The starting design is a 63-residue minibinder with both strand and helix, and modelling cannot say reliably how it sits on its target. That target is an archaeal protein annotated as containing the nickel-binding C-terminal domain of the transcription factor NikR. All structures and binding effects described here are inferred by computation, not observed in experiments.

Target sequence: MDMSQIITFSADAEFAQRLDTMTKETGYKNRSRFLRDAALNYNEQITSGDLENMEEGDIAEGTMVIYFQHESGKHLEKYRHIGEVNVHSYQHSCLSFSHSCVDTMQLNGKVSSIKSMIKGIRQTEGVDKVQFIISPKRDHGCC

Starting binder sequence: RHIVESRISRNKRGDFVVTAILDDGDDVTWILEKLLFDPGDTFDQDDTEIFAQIAVNIADRLN

This is the structural model for those sequences.
């Protein structure tokens, strides 16, 4: 039984020239090193970087980053204490050059719960940016 | 499903051929055409494992 799946990445001369230019401009020593890092970044997008592609009942784990004005901080505290989302760590900093506060937290929870959290935070006045970066998942490893 | 073996080779045209062998007996092959690379480019085993996992993830999303 032939259970092979074949995927081809093709390039013409014009695309190859663009790759060479990108490789040099970003400081990679050759195209294989550039493509390796590009493939790693693409893989994050297709496996863990987009909650919209995950089932609502699945568990996601990752890092949330929130940039906000200080006055909004009291309105954001409730999102750290939602019982449906487990916050493993939390850090708050003030960025004096940027004039913004930033919260960074590692958390896990249902995709639906994390989406709701992100939506609520984005709708809060004084929040400038919310990003959630899903962690890659391994079957085993450290921790 | 999980990768139990990954390999990289060159075909007659010079393309890189990455093969992932899966625990369910299936395999996934990712052909990366040679024009994508500099002459003399190589990939070590860590690189091979990375590309193999990506190939499997792409194949899963196409189905």
């Amino acid at each position: 039984m032939d259970m092979s799946q074949i995927i081809t990445f093709s390039a013409d001369a014009e695309f190859a020239q663009r790759l060479d230019t990108m490789t040099k401009e970003t400081g990679y020593k050759n195209r294989s090193r550039f493509l390796r890092d590009a493939a790693l970044n693409y893989n994050e997008q297709i496996t863990s970087g987009d909650l919209e592609n995950m089932e609502e009942g699945d568990i996601a784990e990752g890092t949330m980053v929130i940039y906000f004005q200080h006055e909004s901080g009291k309105h954001l505290e409730k999102y750290r204490h939602i019982g449906e989302v487990n916050v493993h760590s939390y850090q708050h900093s003030c960025l004096s050059f940027s004039h913004s506060c930033v919260d960074t937290m590692q958390l896990n929870g249902k995709v639906s719960s994390i989406k709701s959290m992100i939506k609520g935070i984005r709708q809060t006045e004084g929040v400038d940016k919310v990003q959630f970066i899903i962690s890659p998942k391994r079957d085993h490893g450290c921790c | 499903r999980h990768i139990v073996e990954s390999r990289i080779s060159r075909n007659k045209r010079g393309d890189f051929v990455v093969t992932a062998i899966l625990d369910d007996g299936d395999d996934v092959t990712w052909i990366l055409e040679k024009l994508l690379f500099d002459p003399g480019d190589t990939f070590d085993q860590d690189d091979t494992e990375i590309f193999a996992q990506i190939a499997v993830n792409i194949a899963d999303r196409l189905n």

## Trial 1: p.Asp27Thr

Threonine replaces Asp27 in the binder's third strand, whose contacts are unknown while the pose is unsettled. Predicted binding is about the same, and the starting design remains the current lead. The variant cannot be placed reliably either, so there are no contacts to interpret.

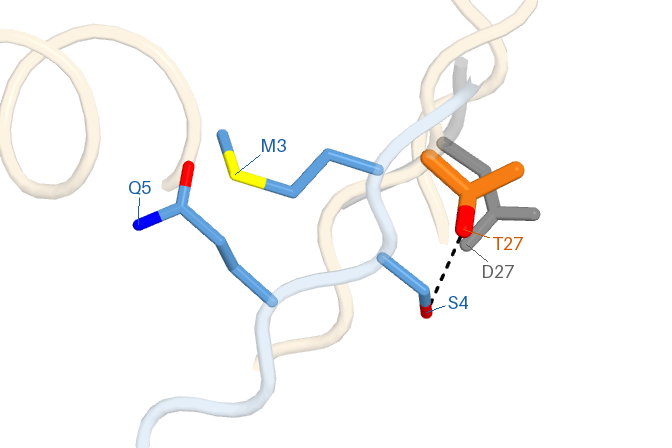
The site of p.Asp27Thr, with the old side chain in gray, the new one in orange, and target residues Met3, Ser4 and Gln5 in blue. These views use one predicted model apiece and draw its polar contacts as dashes; a bond that most other predictions lack is treated as absent in the text.

## Trial 2: p.Asp38Phe

Binder Asp38, an acidic loop residue with no assignable partner, becomes an aromatic phenylalanine. Predicted affinity is lower, and the substitution is dropped. The pose is still uncertain, leaving it open whether the lost charge or the added bulk is responsible.

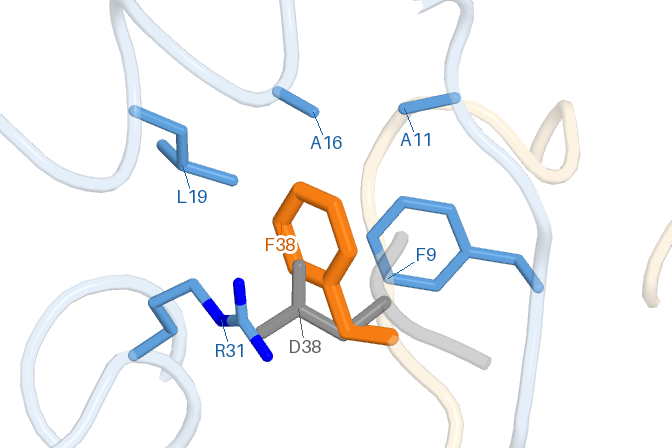
The p.Asp38Phe site with target Phe9, Ala11, Ala16, Leu19 and Arg31, the old binder overlaid on the new pose.

## Trial 3: p.Glu33Ile

Another acidic loop residue of the binder, Glu33, becomes a branched, nonpolar isoleucine; its original contacts are likewise unknown. The variant is predicted to bind worse and is set aside. Neither design has a dependable pose that could explain the difference.

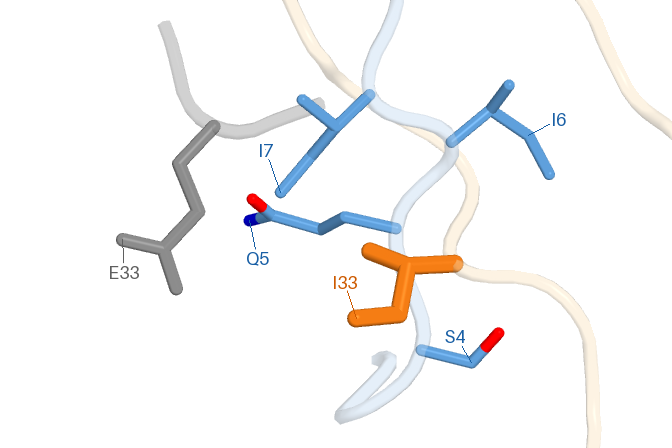
The p.Glu33Ile site with target Ser4, Gln5, Ile6 and Ile7, the old binder overlaid on the new pose.

## Trial 4: p.Trp30Leu

Leucine replaces the bulky Trp30 in the binder's third strand, again with no established contacts. Predicted binding is stronger, and this variant becomes the current lead. The binder now takes a defined position, with Leu30 against target Ile7 and Phe9. A plausible reading is that leucine fits beside this hydrophobic stretch of target strand, where the indole ring was too large to settle.

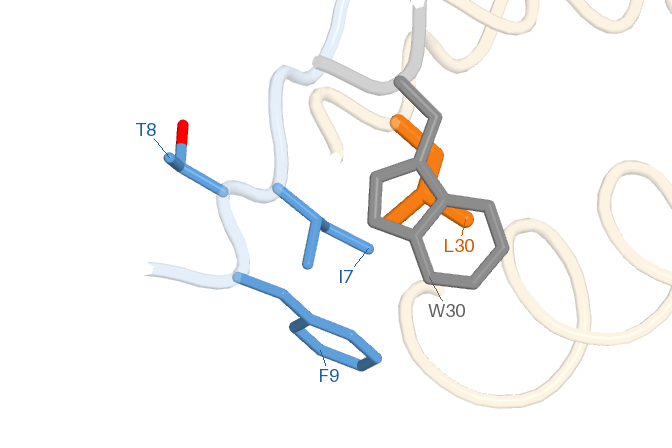
The p.Trp30Leu substitution beside target Ile7, Thr8 and Phe9.

## Trial 5: p.Asn57Leu

Asn57, in the binder's helix, hydrogen-bonds to target Asn43 and is changed to leucine. Predicted affinity is lower, so asparagine stays. Leu57 rests against target Ile46, and binder Arg61 loses its hydrogen bond to that residue's backbone. Binder Asp47, Leu62 and Asn63 gain contacts with target Arg36, Ile7 and Gln5, respectively, but these apparently do not repay the lost hydrogen bonds.

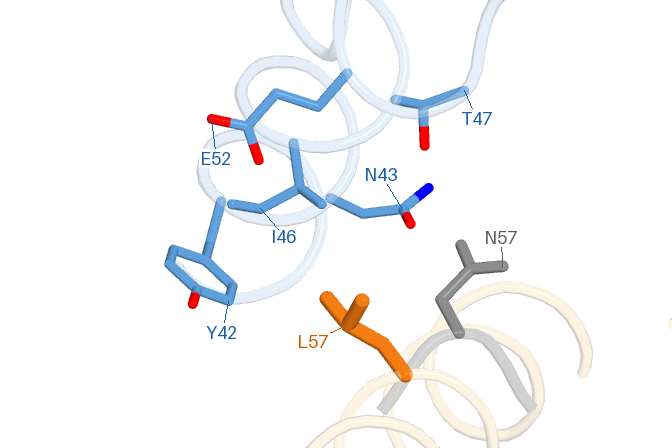
The p.Asn57Leu substitution with target Tyr42, Asn43, Ile46, Thr47 and Glu52.

## Trial 6: p.Phe43Leu

The binder's loop residue Phe43, which lies against target Ser32, becomes leucine. This design is predicted to bind better and takes over as the current lead. Leu43 only grazes target Ser32 and Arg33, while binder Asp46 gains a salt bridge to target Arg36 and binder Phe51 meets target Leu35. The benefit may be indirect, with a smaller side chain letting its neighbours seat more closely.

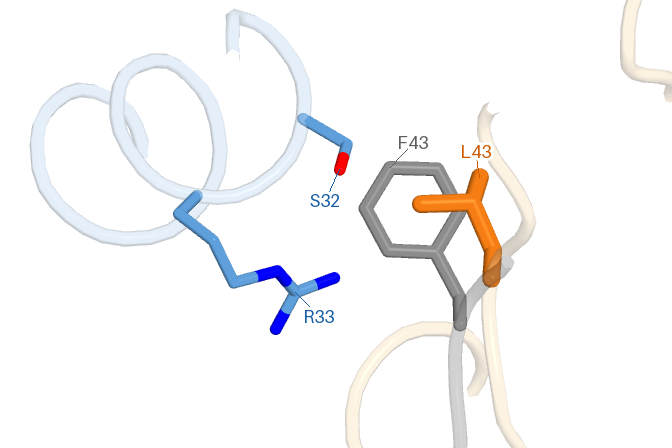
Target Ser32 and Arg33 at the site of p.Phe43Leu.

## Trial 7: p.Asp26Ser

Serine replaces binder Asp26, a strand residue that touches target Met3, hydrogen-bonds to its backbone and sits near the like charge of target Asp2. Predicted affinity is essentially unchanged, and the substitution is not kept. Ser26 still touches Met3 but lacks the hydrogen bond. Relief from charge repulsion may roughly cancel that loss.

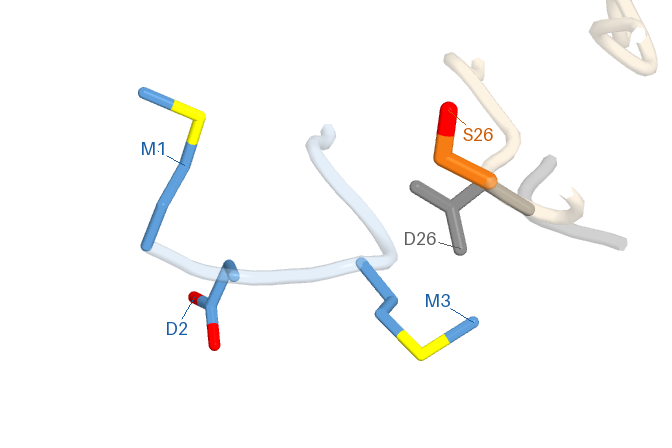
The p.Asp26Ser substitution beside target Met1, Asp2 and Met3.

## Trial 8: p.Asp47Arg

Asp47, in the binder's helix, forms salt bridges with target Arg33 and Arg36, and arginine reverses its charge. Predicted binding is far weaker, so the current lead stands. The variant no longer has a reliable placement on the target. Putting a positive charge beside these arginines probably turns attraction into repulsion.

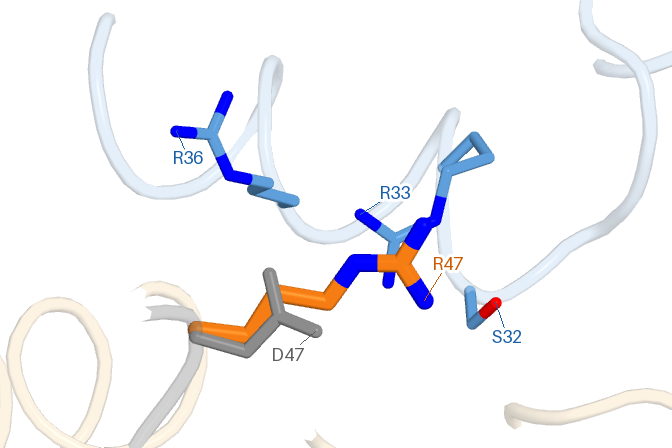
The p.Asp47Arg variant overlaid on the earlier design's pose, with target Ser32, Arg33 and Arg36.

## Trial 9: p.Asp47Met

The same aspartate, paired with target Arg33 and Arg36, now becomes an uncharged methionine. The variant is predicted to bind worse, and Asp47 is retained. Met47 lies along target Arg36 without the salt bridges, and binder Ile50 gains contact with target Ala39. Removing the negative charge costs less than reversing it, which suggests that charge pairing is what matters here.

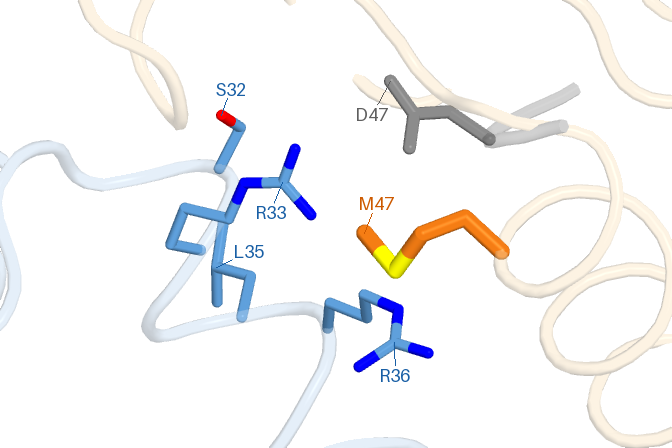
The p.Asp47Met substitution with target Ser32, Arg33, Leu35 and Arg36.

## Trial 10: p.Leu36Glu

Glutamate replaces binder Leu36, a loop residue nestled among target Phe9, Ala11, Phe15 and Leu19. Predicted affinity is much lower, and the substitution is discarded. Modelling no longer finds a convincing arrangement for the complex. The likely cause is the cost of stripping water from a carboxylate to bury it among nonpolar side chains.

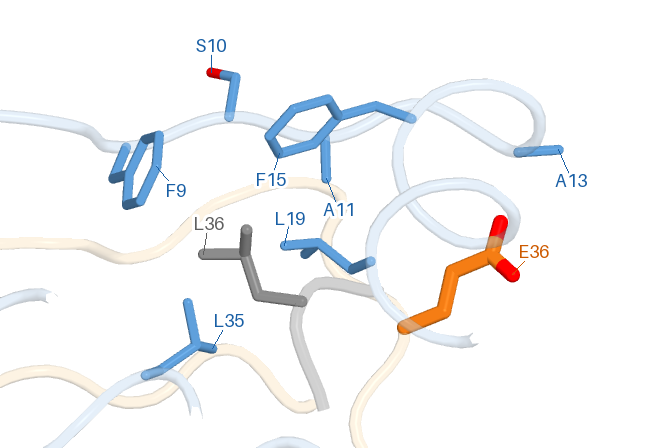
The p.Leu36Glu variant overlaid on the earlier design's pose, with target residues including Phe9, Ala11, Phe15 and Leu19.

## Trial 11: p.Asp27Thr

The substitution from trial 1 is now made in the current lead. Here binder Asp27 pairs backbone to backbone with target Met3 and Gln5, and both touches and hydrogen-bonds to target Ser4. Predicted affinity is higher, making this variant the current lead.

Thr27 keeps the hydrogen bonds, though not the close packing against Ser4, and binder Asp46 loses its salt bridge to target Arg36. These contacts do not explain the gain. Threonine's preference for strand conformations may steady the pairing, an advantage that perhaps could not show in trial 1, when the binder had no settled position.

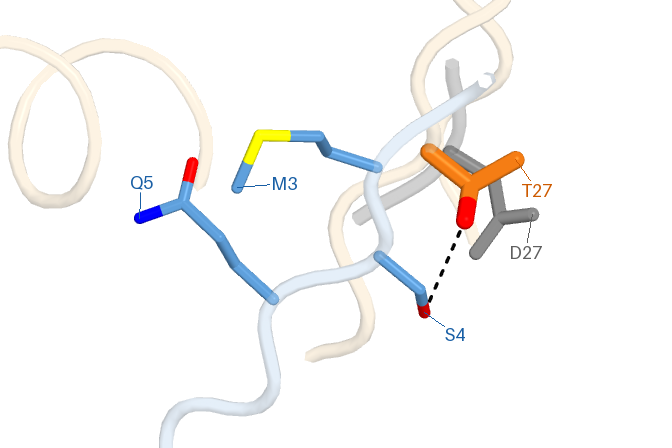
Target Met3, Ser4 and Gln5 at the site of p.Asp27Thr.

## Trial 12: p.Ile54Phe

Ile54, in the binder's helix, contacts target Ala39 and Asn43 and is enlarged to phenylalanine. Predicted binding is stronger, and the substitution joins the current lead. Phe54 lies against target Ala39 and Tyr42, while its backbone hydrogen-bonds to Asn43. Binder Ile50 gains contact with Ala39 and a backbone hydrogen bond to Asn43, and binder Asp47 settles against target Arg36.

In exchange, binder Leu30 and Ile58 lose touch with target Phe9, and binder Arg61 loses its hydrogen bond to the backbone of target Ile46. The ring's reach to Tyr42 and a closer fit between the helices seem to outweigh these losses.

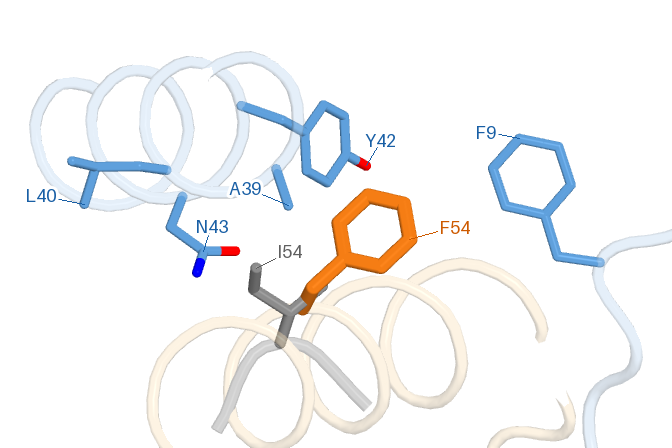
The p.Ile54Phe substitution with target Phe9, Ala39, Leu40, Tyr42 and Asn43.

## Trial 13: p.Leu36Val

Binder Leu36, now touching target Phe9, Ala11 and Phe15, is shortened to valine. The variant is predicted to bind far worse, so leucine stays. Val36 contacts target Phe9 and Ser10 but misses Ala11 and Phe15. Binder Asp38 also parts from target Asn30, while binder Arg61 meets target Ile46. Taken with trial 10, this suggests that the site needs leucine's reach and shape as well as its nonpolar character.

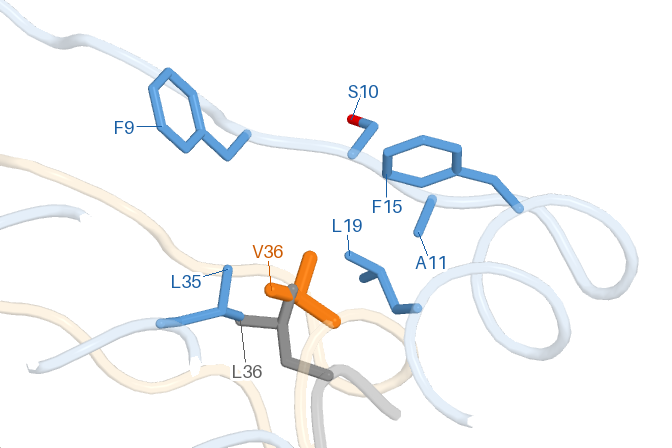
The p.Leu36Val substitution with target Phe9, Ser10, Ala11, Phe15, Leu19 and Leu35.

## Trial 14: p.Thr29Ile

Isoleucine replaces binder Thr29, which rests on target Ile6 and pairs through its backbone with target Gln5 and Ile7. Predicted binding holds about level, and the current lead is unchanged. Ile29 makes the same contacts. Both side chains are beta-branched and suit a strand, which probably makes them interchangeable where the backbone supplies the hydrogen bonds.

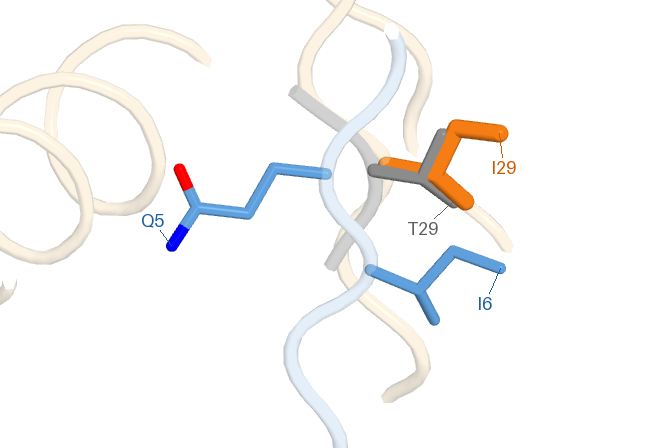
The p.Thr29Ile substitution beside target Gln5 and Ile6.

## Trial 15: p.Phe37Tyr

The binder's loop residue Phe37 lies against target Ser32 and Leu35, and its backbone hydrogen-bonds to target Arg31. Tyrosine adds a hydroxyl to the ring. Predicted affinity is lower, and the substitution is left behind. Tyr37 keeps the Arg31 and Ser32 contacts but loses target Leu35, which binder Leu36 now touches. The polar hydroxyl may keep the ring from seating against that nonpolar side chain.

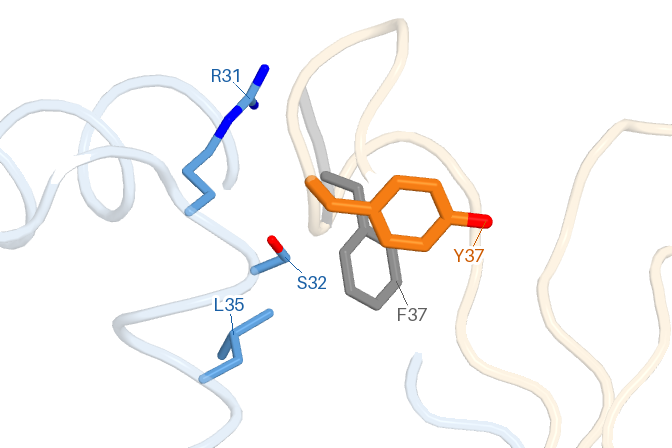
Target Arg31, Ser32 and Leu35 at the site of p.Phe37Tyr.

## Trial 16: p.Glu33Asp

Binder Glu33 is shortened to aspartate. In the current lead it touches target Thr8 and Ser10, pairs backbone to backbone with Phe9, and hydrogen-bonds to Ser10 and the backbone of Ala11. Predicted affinity is much the same, so glutamate remains.

Asp33 retains the bonds to Phe9 and Ala11 and rests against Ser10 and Ala11, giving up the Thr8 contact and the Ser10 hydrogen bond. Binder Arg61 gains contact with target Ile46. Either acid seems able to satisfy the target backbone here.

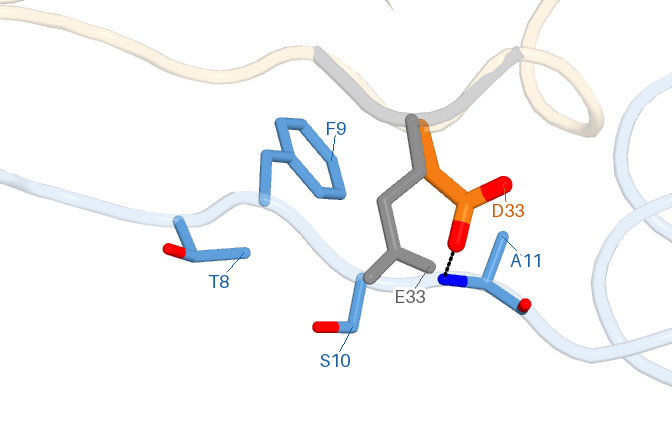
The p.Glu33Asp substitution with target Thr8, Phe9, Ser10 and Ala11.

## Trial 17: p.Asp38Glu

Glutamate replaces binder Asp38, which touches target Asn30 and Arg31, forms a salt bridge with Arg31 and lies near the like-charged target Asp20. The variant is predicted to bind about as well and is not adopted.

Glu38 preserves those relationships and adds a hydrogen bond to the Arg31 backbone. However, binder Phe37 loses its backbone bond to Arg31, and binder Asp41 loses its contact with target Asn30 and a hydrogen bond to target Ser32. The gain and losses appear to balance.

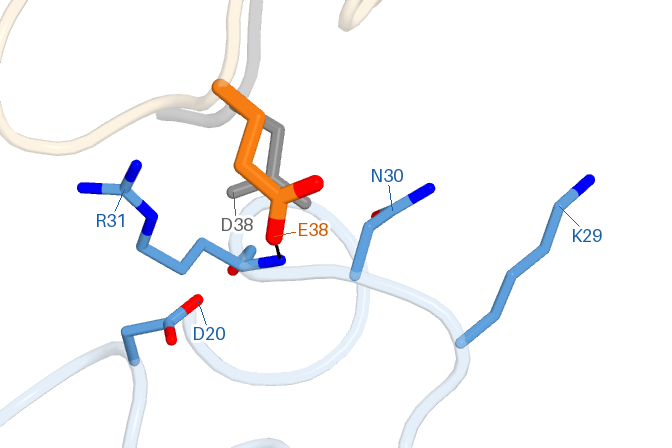
The p.Asp38Glu substitution with target Asp20, Lys29, Asn30 and Arg31.

## Trial 18: p.Phe37Leu

Leucine replaces binder Phe37, whose ring contacts target Ser32 and Leu35. Predicted binding is weaker, and phenylalanine is kept. Leu37 holds the backbone hydrogen bond to target Arg31 but reaches neither Ser32 nor Leu35, and binder Glu33 loses its bond to the backbone of target Ala11. Tyrosine and leucine both forfeit the contact with target Leu35, suggesting that it is an important part of phenylalanine's contribution.

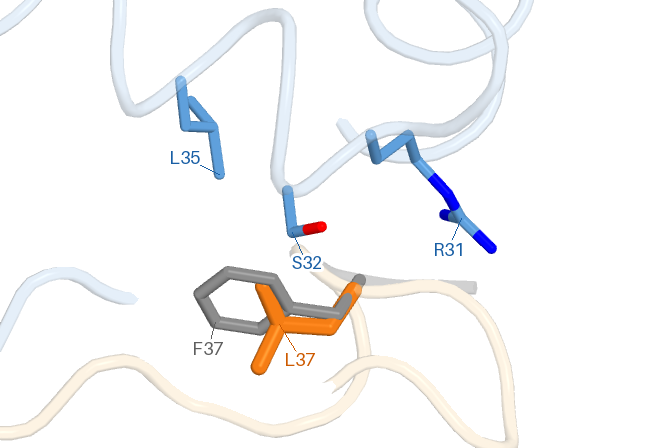
The p.Phe37Leu substitution beside target Arg31, Ser32 and Leu35.

## Trial 19: p.Leu62Tyr

Leu62, near the end of the binder's helix, only brushes target Gln5 and is changed to tyrosine. Predicted affinity hardly moves, and the current lead stands. Tyr62 has no persistent partner on the target, so this position is probably too peripheral for the exchange to matter.

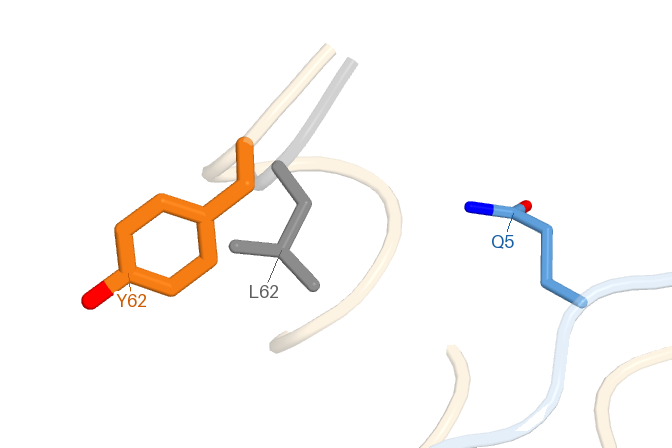
Target Gln5 at the site of p.Leu62Tyr.

## The final design

The best design overall carries p.Asp27Thr, p.Trp30Leu, p.Phe43Leu and p.Ile54Phe. It is predicted to bind far better than the starting design, and its interface is modelled with confidence.

Final binder sequence: RHIVESRISRNKRGDFVVTAILDDGDTVTLILEKLLFDPGDTLDQDDTEIFAQFAVNIADRLN

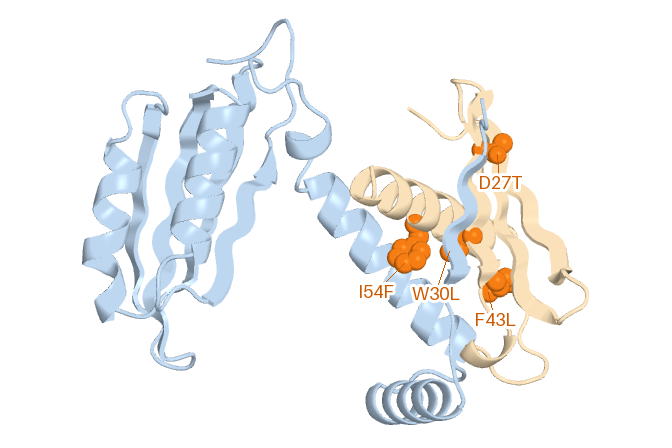
The whole final complex, with the target in pale blue, the binder in pale orange, and side chains that differ from the start as orange spheres.

## What this target wants from a binder

The predictions favor a binder strand that pairs with the target from Met3 to Phe9, through the backbone of binder positions 27, 29, 31 and 33. Beta-branched residues suit it, with threonine at 27 and either threonine or isoleucine at 29. Leucine is preferred to tryptophan at 30, facing target Ile7, and either acidic residue serves at 33.

In the following binder loop, the models favor closely fitting hydrophobic side chains: leucine at 36 against target Phe9, Ala11 and Phe15, and phenylalanine at 37 against target Ser32 and Leu35. An acid of either length at binder position 38 pairs with target Arg31, and leucine does better than phenylalanine at 43.

Along the binder's helix, they favor a negative charge at 47 for target Arg33 and Arg36, an aromatic ring at 54 for target Ala39 and Tyr42, and a hydrogen-bonding side chain at 57 for target Asn43. Binder Ile50 and Phe51 add nonpolar packing against the same target helix.

The changes to avoid most, by predicted affinity, are a positive charge at binder position 47 and an acidic or shorter side chain at 36. The predictions also disfavor methionine at 47, tyrosine or leucine at 37, and leucine at 57, so added hydrophobic contact appears to be a poor trade for a well-placed polar interaction.